The target was ribosomal protein S18-alanine N-acetyltransferase from Oceanospirillaceae: METSSSIKKRPIDCTVRFAQKSDLNDILRVEQTGYPFPWSQGVFQDCFKPNYYFLVLESSAIGLMGYSVVSNIVGEAHLLNICIDDKFREQGFGQYLLEQTIAHCISDACELMLLEVRVSNGSAIHLYQKLGFTELGIRKNYYPGEGGREDALVLQLPLIQTKIDERV

The starting nanobody, numbered sequentially rather than by an antibody scheme: QVQLQESGGGLVQPGGSLRLSCAASGSTSGINLMGWYRQPPGKQREWVATIFSSGSTAYADSVKGRFAISRDNAKNTVYLQMNDLKPEDTAVYYCNALQPGGQSWGQGTQVTVSS

Predicted complex (target, then binder):
Amino acid sequence: METSSSIKKRPIDCTVRFAQKSDLNDILRVEQTGYPFPWSQGVFQDCFKPNYYFLVLESSAIGLMGYSVVSNIVGEAHLLNICIDDKFREQGFGQYLLEQTIAHCISDACELMLLEVRVSNGSAIHLYQKLGFTELGIRKNYYPGEGGREDALVLQLPLIQTKIDERV
Amino acid sequence: QVQLQESGGGLVQPGGSLRLSCAASGSTSGINLMGWYRQPPGKQREWVATIFSSGSTAYADSVKGRFAISRDNAKNTVYLQMNDLKPEDTAVYYCNALQPGGQSWGQGTQVTVSS
Repeated sequence: METSSSIKKRPIDCTVRFAQKSDLNDILRVEQTGYPFPWSQGVFQDCFKPNYYFLVLESSAIGLMGYSVVSNIVGEAHLLNICIDDKFREQGFGQYLLEQTIAHCISDACELMLLEVRVSNGSAIHLYQKLGFTELGIRKNYYPGEGGREDALVLQLPLIQTKIDERV
Repeated sequence: QVQLQESGGGLVQPGGSLRLSCAASGSTSGINLMGWYRQPPGKQREWVATIFSSGSTAYADSVKGRFAISRDNAKNTVYLQMNDLKPEDTAVYYCNALQPGGQSWGQGTQVTVSS
């Protein structure tokens, strides 16, 4: 395994944990580095409600490095946001955070993960496909953009079925 | 399609250890993750551990620090090292693999922890 350990002189001892309200300023800072139309503070504050999995990626040596937000609706997990601080991109941390987010959904017996991603976001699409997400459809003009609105690619990842089929 | 074969189950005393193996054969390219689940007597199947193709791992809280999942890519085999076993770990253990297009399950191996 050669993902998160490519940074030589720094500790790579990262953990993923639930976000706390005290993380909010650092989360907002990271959000500003990741999106042209960032979520507001109010949107992030709503993600502390019980049906959300709001996770942070952190290092004891570095501090908060990224976050993810999932909404779980009756076993359907919607990945609403995932972001890595721009200083740490392209070093495997995004993949690690996504993997741990998927594992959390598995642990909660979610049956399906869904997400939307800008069709122009090739690096994110590549990462999602690498982890097994496949195309479900396209939502036309879903995202705002500088030259007009942009389509969203809708991706899905079927998760583990925990019940044995008794009819077989 | 991937075929999964578990082995290594058995009877062990509390505090003991077992190592489960899951050999994958058939169309093994493109496996995104593999994992272990267990079904205790009279209960639903529950997640134990996952290993991603990257080698990253995740564990259920009930087994953290006692169980370790690993993989030998050359053999297409996933292992579950189970240490400090407890009566609550008694279950049929199933291996699972997720690929594009679906998931595969083994037929399971019985682990019984009894004093």

Every structure and binding outcome here is a computed prediction, not a measurement.

The first variant was F52->L + S56->H + Q103->K. In the binder's CDR2, F52 had rested against target E99 and I102 while S56 hydrogen-bonded to E99. In CDR3, Q103 had touched target I160 and bonded to the Q161 backbone. The predicted result was a large loss of binding. No reliable pose emerged, and no single substitution could be blamed.

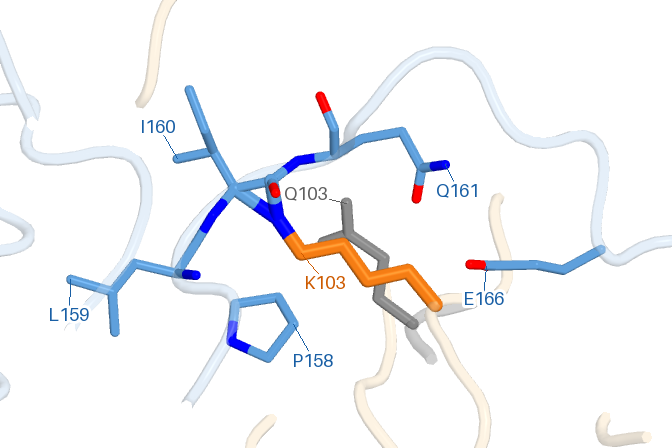
Q103->K near target I160 and Q161, with the old side chain gray, the new one orange and target residues blue. In every panel, a dashed line is a polar contact in that particular model; the text counts only contacts that most of the models share.

S54->T added a methyl group to a CDR2 serine that also hydrogen-bonded to target E99. With it, the modelled binder appeared to bind less tightly. Threonine kept the bond and reached target Q95 and K130, but the pose shifted, perhaps to accommodate the branched side chain.

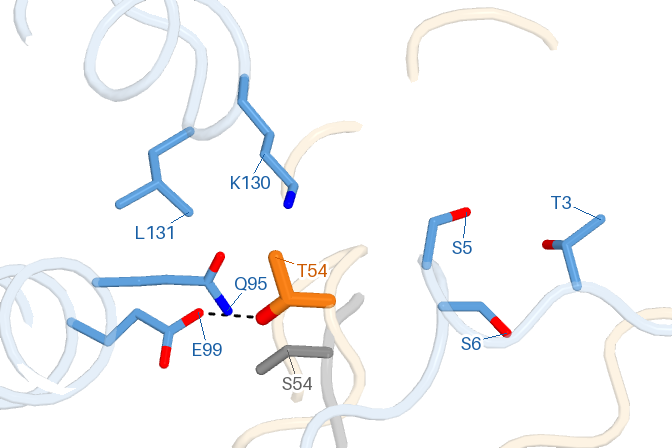
S54->T near target Q95, E99 and K130.

F52->P + S56->Q + A58->G changed two CDR2 contacts with target E99, plus an alanine that grazed target Q100 and A103. The complex was predicted to be far less stable than the reference, still the starting design. Its pose was uncertain, though proline and glycine could plausibly have altered the loop's shape.

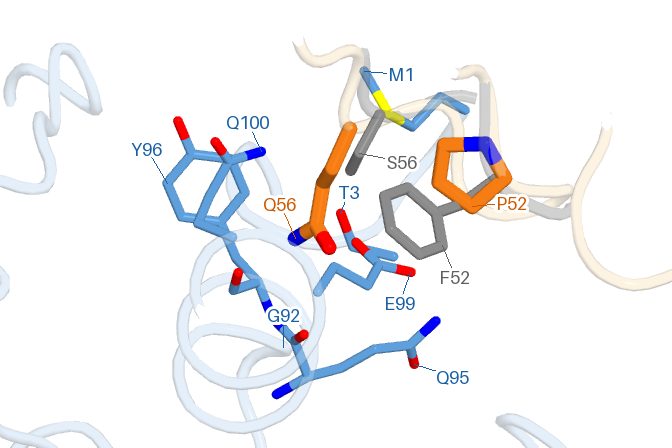
S56->Q and F52->P overlaid on the reference pose, near target Y96, E99 and Q100.

N32->Y + A58->S + Q103->D included CDR1, where N32 had bonded to the backbone of target K130 and touched L131. A58 had sat near target A103, and Q103 against I160. With these present, the computed hold loosened greatly. There was no dependable structure to explain why.

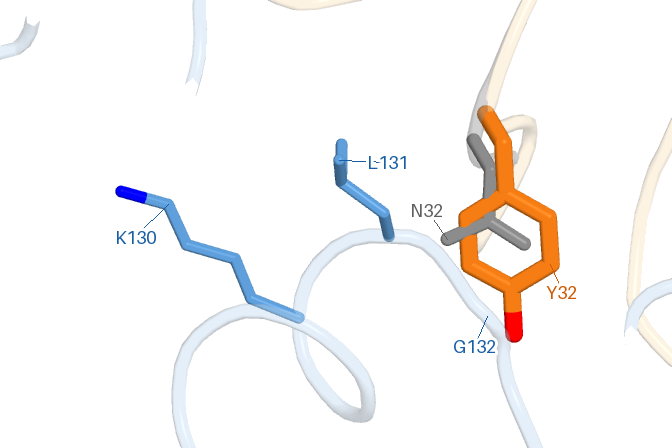
N32->Y beside target K130, L131 and G132.

S56->M exchanged a hydroxyl bonded to target E99 for a long, nonpolar side chain. Predicted affinity went sharply down. Methionine touched target Y96, E99 and Q100, but the E99 bond disappeared, as did one from the binder's T57 backbone to Q100. Extra packing apparently could not replace those polar contacts.

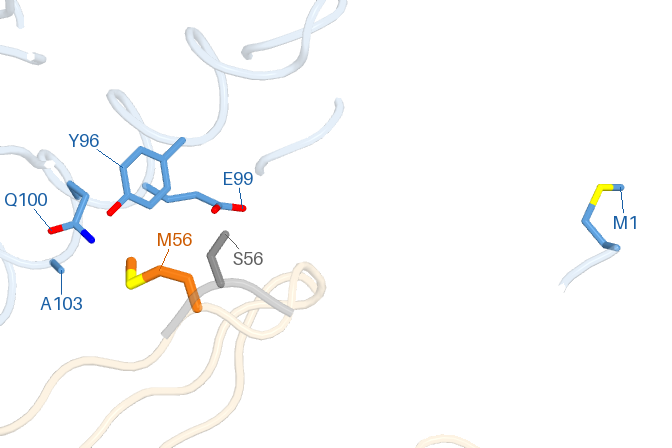
S56->M beside target Y96, E99 and Q100.

L98->E put a charge on a CDR3 position that had only brushed target L157 and P158. The expected result was a loss of binding. Glutamate merely skimmed those residues and L159, although binder Y94 gained contact with target I164. A carboxylate was probably a poor match for this nonpolar stretch.

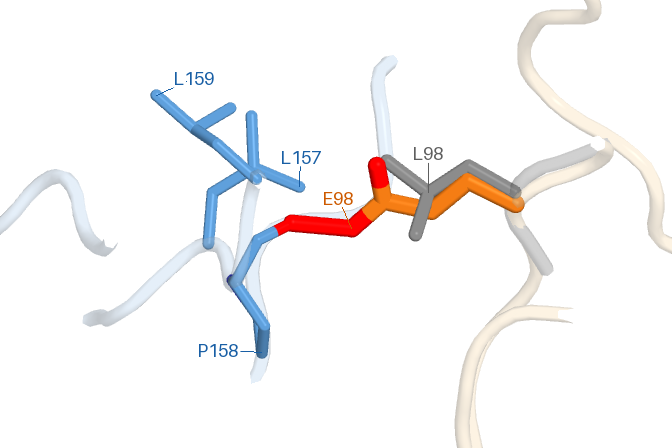
L98->E near target L157, P158 and L159.

T50->Y + S54->M + N96->V replaced a CDR2 threonine lightly touching target I106, a serine bonded to E99 and a CDR3 asparagine lying against I160. The binder was predicted to bind far less tightly. It could not be placed with confidence, leaving the cause unresolved.

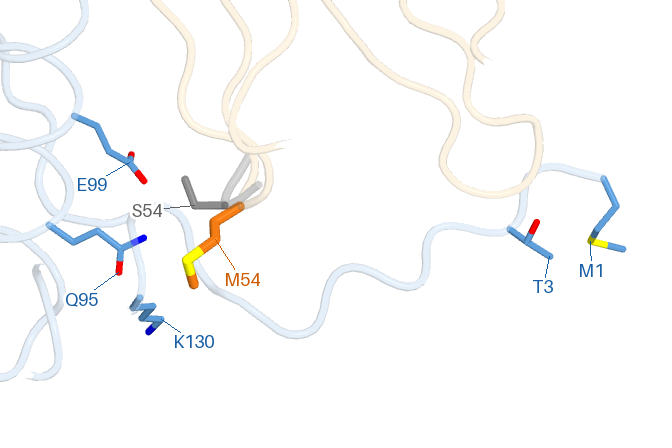
S54->M near target Q95, E99 and K130.

L33->K + S54->Q + S56->I changed a CDR1 leucine grazing target I106 and both serines bonded to E99. The modelled complex appeared much less stable than the reference. The binder adopted a different pose, with K33 forming a salt bridge to target E76, Q54 bonding to the K140 backbone and I56 nestling against L136, I138 and V154. Losing both serines may have unseated it from the original site.

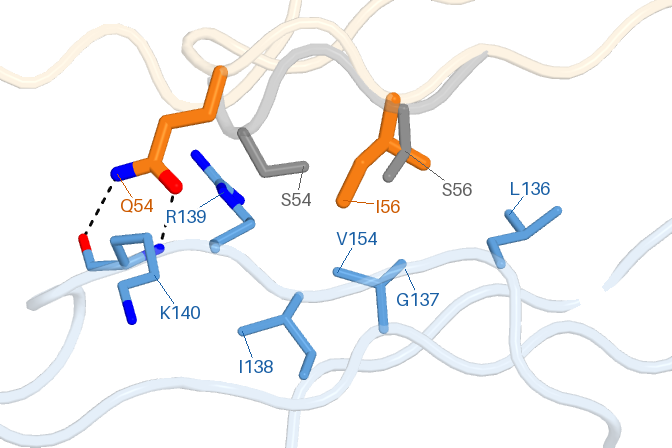
S56->I and S54->Q near target L136, I138 and K140, with the reference overlaid on the variant's pose.

N32->V + L33->W + S54->N altered the residues facing target K130, I106 and E99, respectively. The predicted grip became far looser. Without a trustworthy pose, the effect of added bulk could not be separated from that of altered hydrogen bonding.

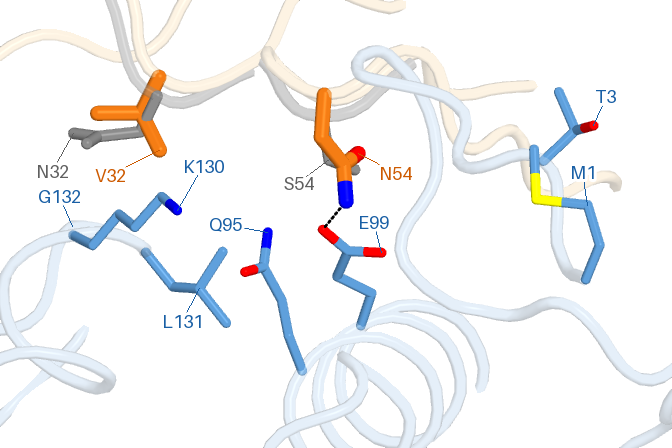
N32->V and S54->N near target E99, K130 and L131.

N32->D + F52->Y + L98->T touched all three CDRs, at positions beside target L131, I102 and L157, respectively. Computed affinity fell steeply. The binder's placement was again too uncertain for contacts to explain the result.

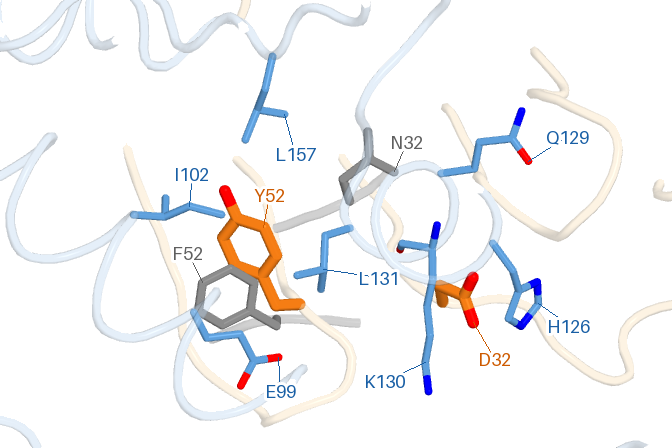
F52->Y and N32->D near target E99, I102, K130 and L131.

N32->F put an aromatic ring in place of the amide bonded to the target's K130 backbone. The predicted result was an improvement in binding, and this variant became the reference. F32 gave up the bond and lay against target L131 and G132. A broad nonpolar face seemed more useful at this helix end than a hydrogen bond that water could also supply.

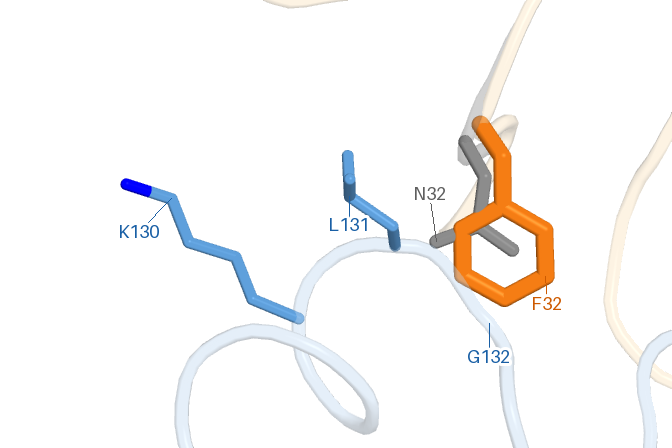
N32->F beside target K130, L131 and G132.

L98->F enlarged a leucine that, in the new reference, leaned on target I160. With it, the modelled binder appeared to bind more tightly, so it was carried forward alongside F32. F98 covered target L159 and I160, while F32 gained contact with L157. Binder Q103 also moved its hydrogen bond from the backbone of target Q161 to that of L159. The ring likely suited the same greasy stretch where glutamate had fared poorly.

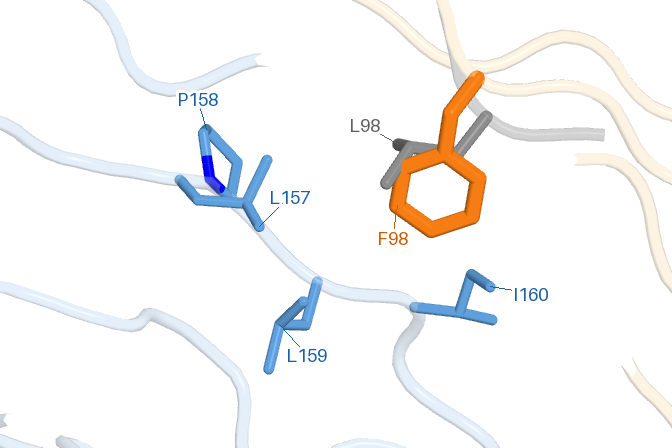
L98->F beside target L157, P158, L159 and I160.

S56->V replaced a serine that now touched target Y96 as well as bonding to E99. The complex was predicted to be less stable than the reference. Valine contacted both residues, but the E99 bond was lost, along with the bond from binder T57 to target Q100. Methionine had cost the same two bonds, suggesting that this position needed serine's small, polar side chain.

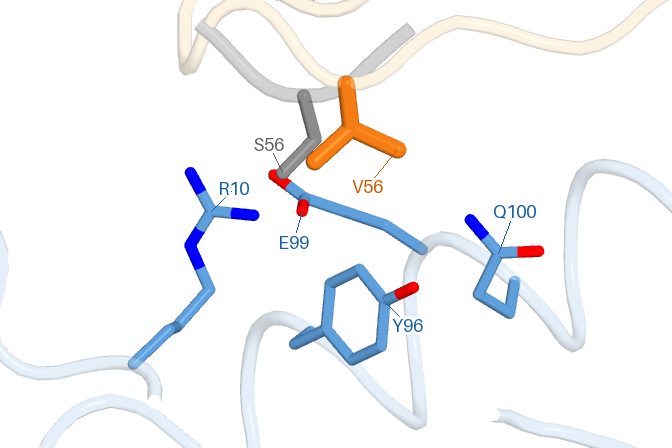
S56->V beside target Y96, E99 and Q100.

F52->Y + S56->Y + F98->D changed the ring against target I102, the serine bonded to E99 and the ring over L159 and I160. The computed hold weakened greatly, and no convincing pose remained. Crowding in CDR2 or a charge beside nonpolar residues could have contributed.

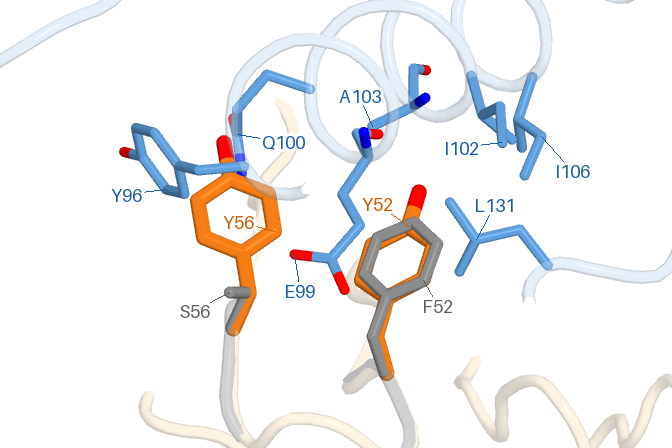
S56->Y and F52->Y overlaid on the reference pose, near target Y96, E99 and I102.

S53->N + G101->N + G102->R changed one CDR2 and two CDR3 residues, none in steady contact with the target. Predicted affinity went up, and all three substitutions joined the reference. N101 packed against and hydrogen-bonded to T134 on a target strand, while N53 and R102 made no lasting contact. The new bond was a plausible explanation, but no variant tested G101->N alone.

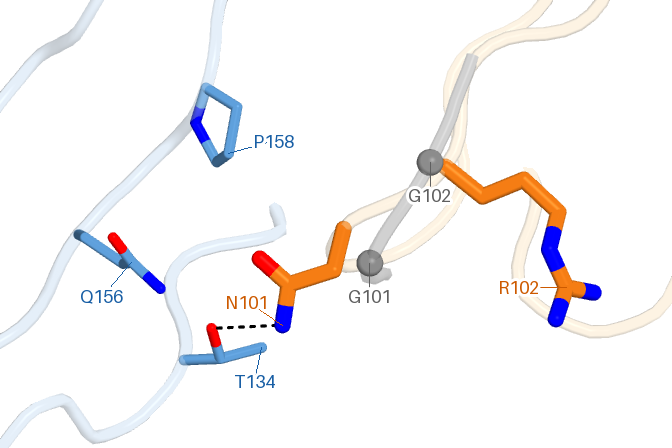
G101->N and G102->R near target T134, Q156 and P158.

F32->L put a smaller hydrophobic side chain where the ring had spanned target L131, G132 and L157. The modelled result was a large loss of binding. Leucine only brushed target K130, L131 and G132. Although binder F98 picked up L157, N101 lost its contacts with T134, and Q103 lost the bond it now made to the target's P158 backbone. The ring may therefore have helped seat CDR3 as well as filling its own site.

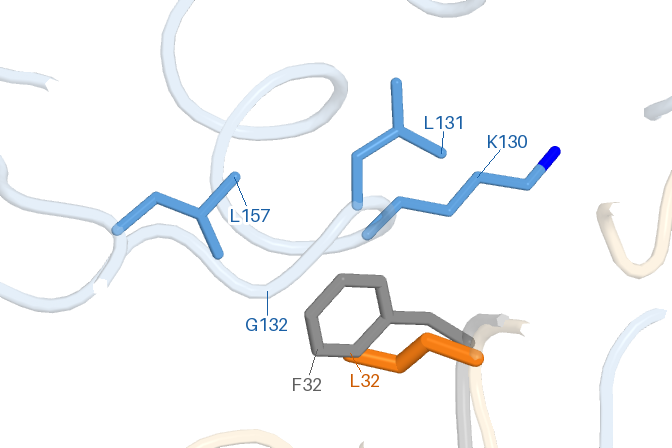
F32->L beside target K130, L131, G132 and L157.

F52->M swapped the ring against target E99 and I102 for a flexible chain. With it, the binder was predicted to bind far less tightly. No reliable pose was found, but a drop this large from one substitution suggested that the ring's shape mattered beyond its hydrophobicity.

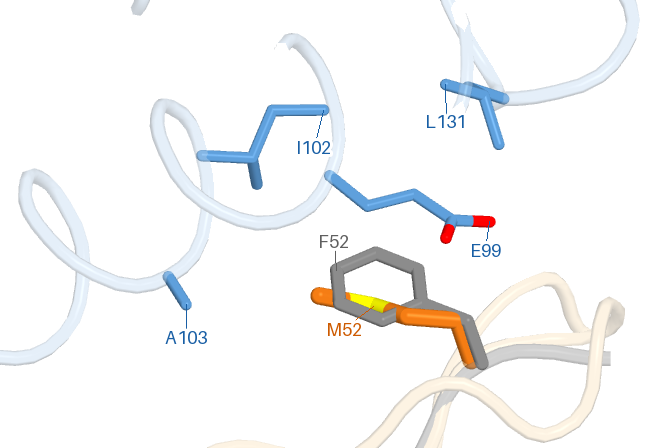
F52->M near target E99, I102, A103 and L131.

The best design carried N32->F + S53->N + L98->F + G101->N + G102->R. It had a confidently modelled interface and was predicted to bind far better than the starting nanobody.

Its sequence was: QVQLQESGGGLVQPGGSLRLSCAASGSTSGIFLMGWYRQPPGKQREWVATIFNSGSTAYADSVKGRFAISRDNAKNTVYLQMNDLKPEDTAVYYCNAFQPNRQSWGQGTQVTVSS

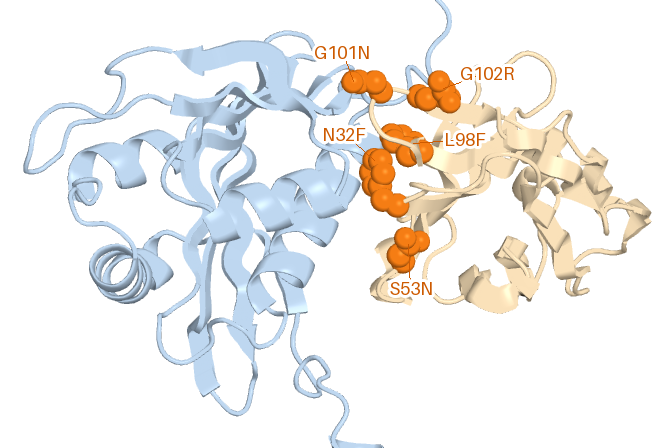
The whole final complex, with the target pale blue, the binder pale orange and side chains that differ from the start as orange spheres.

The predictions favored a binder that met the target helix around E99 with phenylalanine at 52, hydrogen-bonding serines at 54 and 56, and a T57 backbone bond to target Q100. They also favored phenylalanine over leucine at both 32 and 98, covering the target's nonpolar surface at L131, L157, L159 and I160. An asparagine at 101 could reach target T134, though it was only tested together with N53 and R102. Around these, binder Y37, Q103 and W105 gathered on target I160, W47 lay against I106 and S107, and Q44 met K163 and I164.

By the same predictions, the things to avoid were nonpolar replacements for binder S56, even the modest bulk of threonine at 54, a negative charge at 98, and trading the rings at 32 or 52 for nonaromatic side chains. Every variant that changed several existing contacts at once fared far worse, so the favored approach was to preserve CDR2's contacts with the helix while adding aromatic packing from CDR1 and CDR3.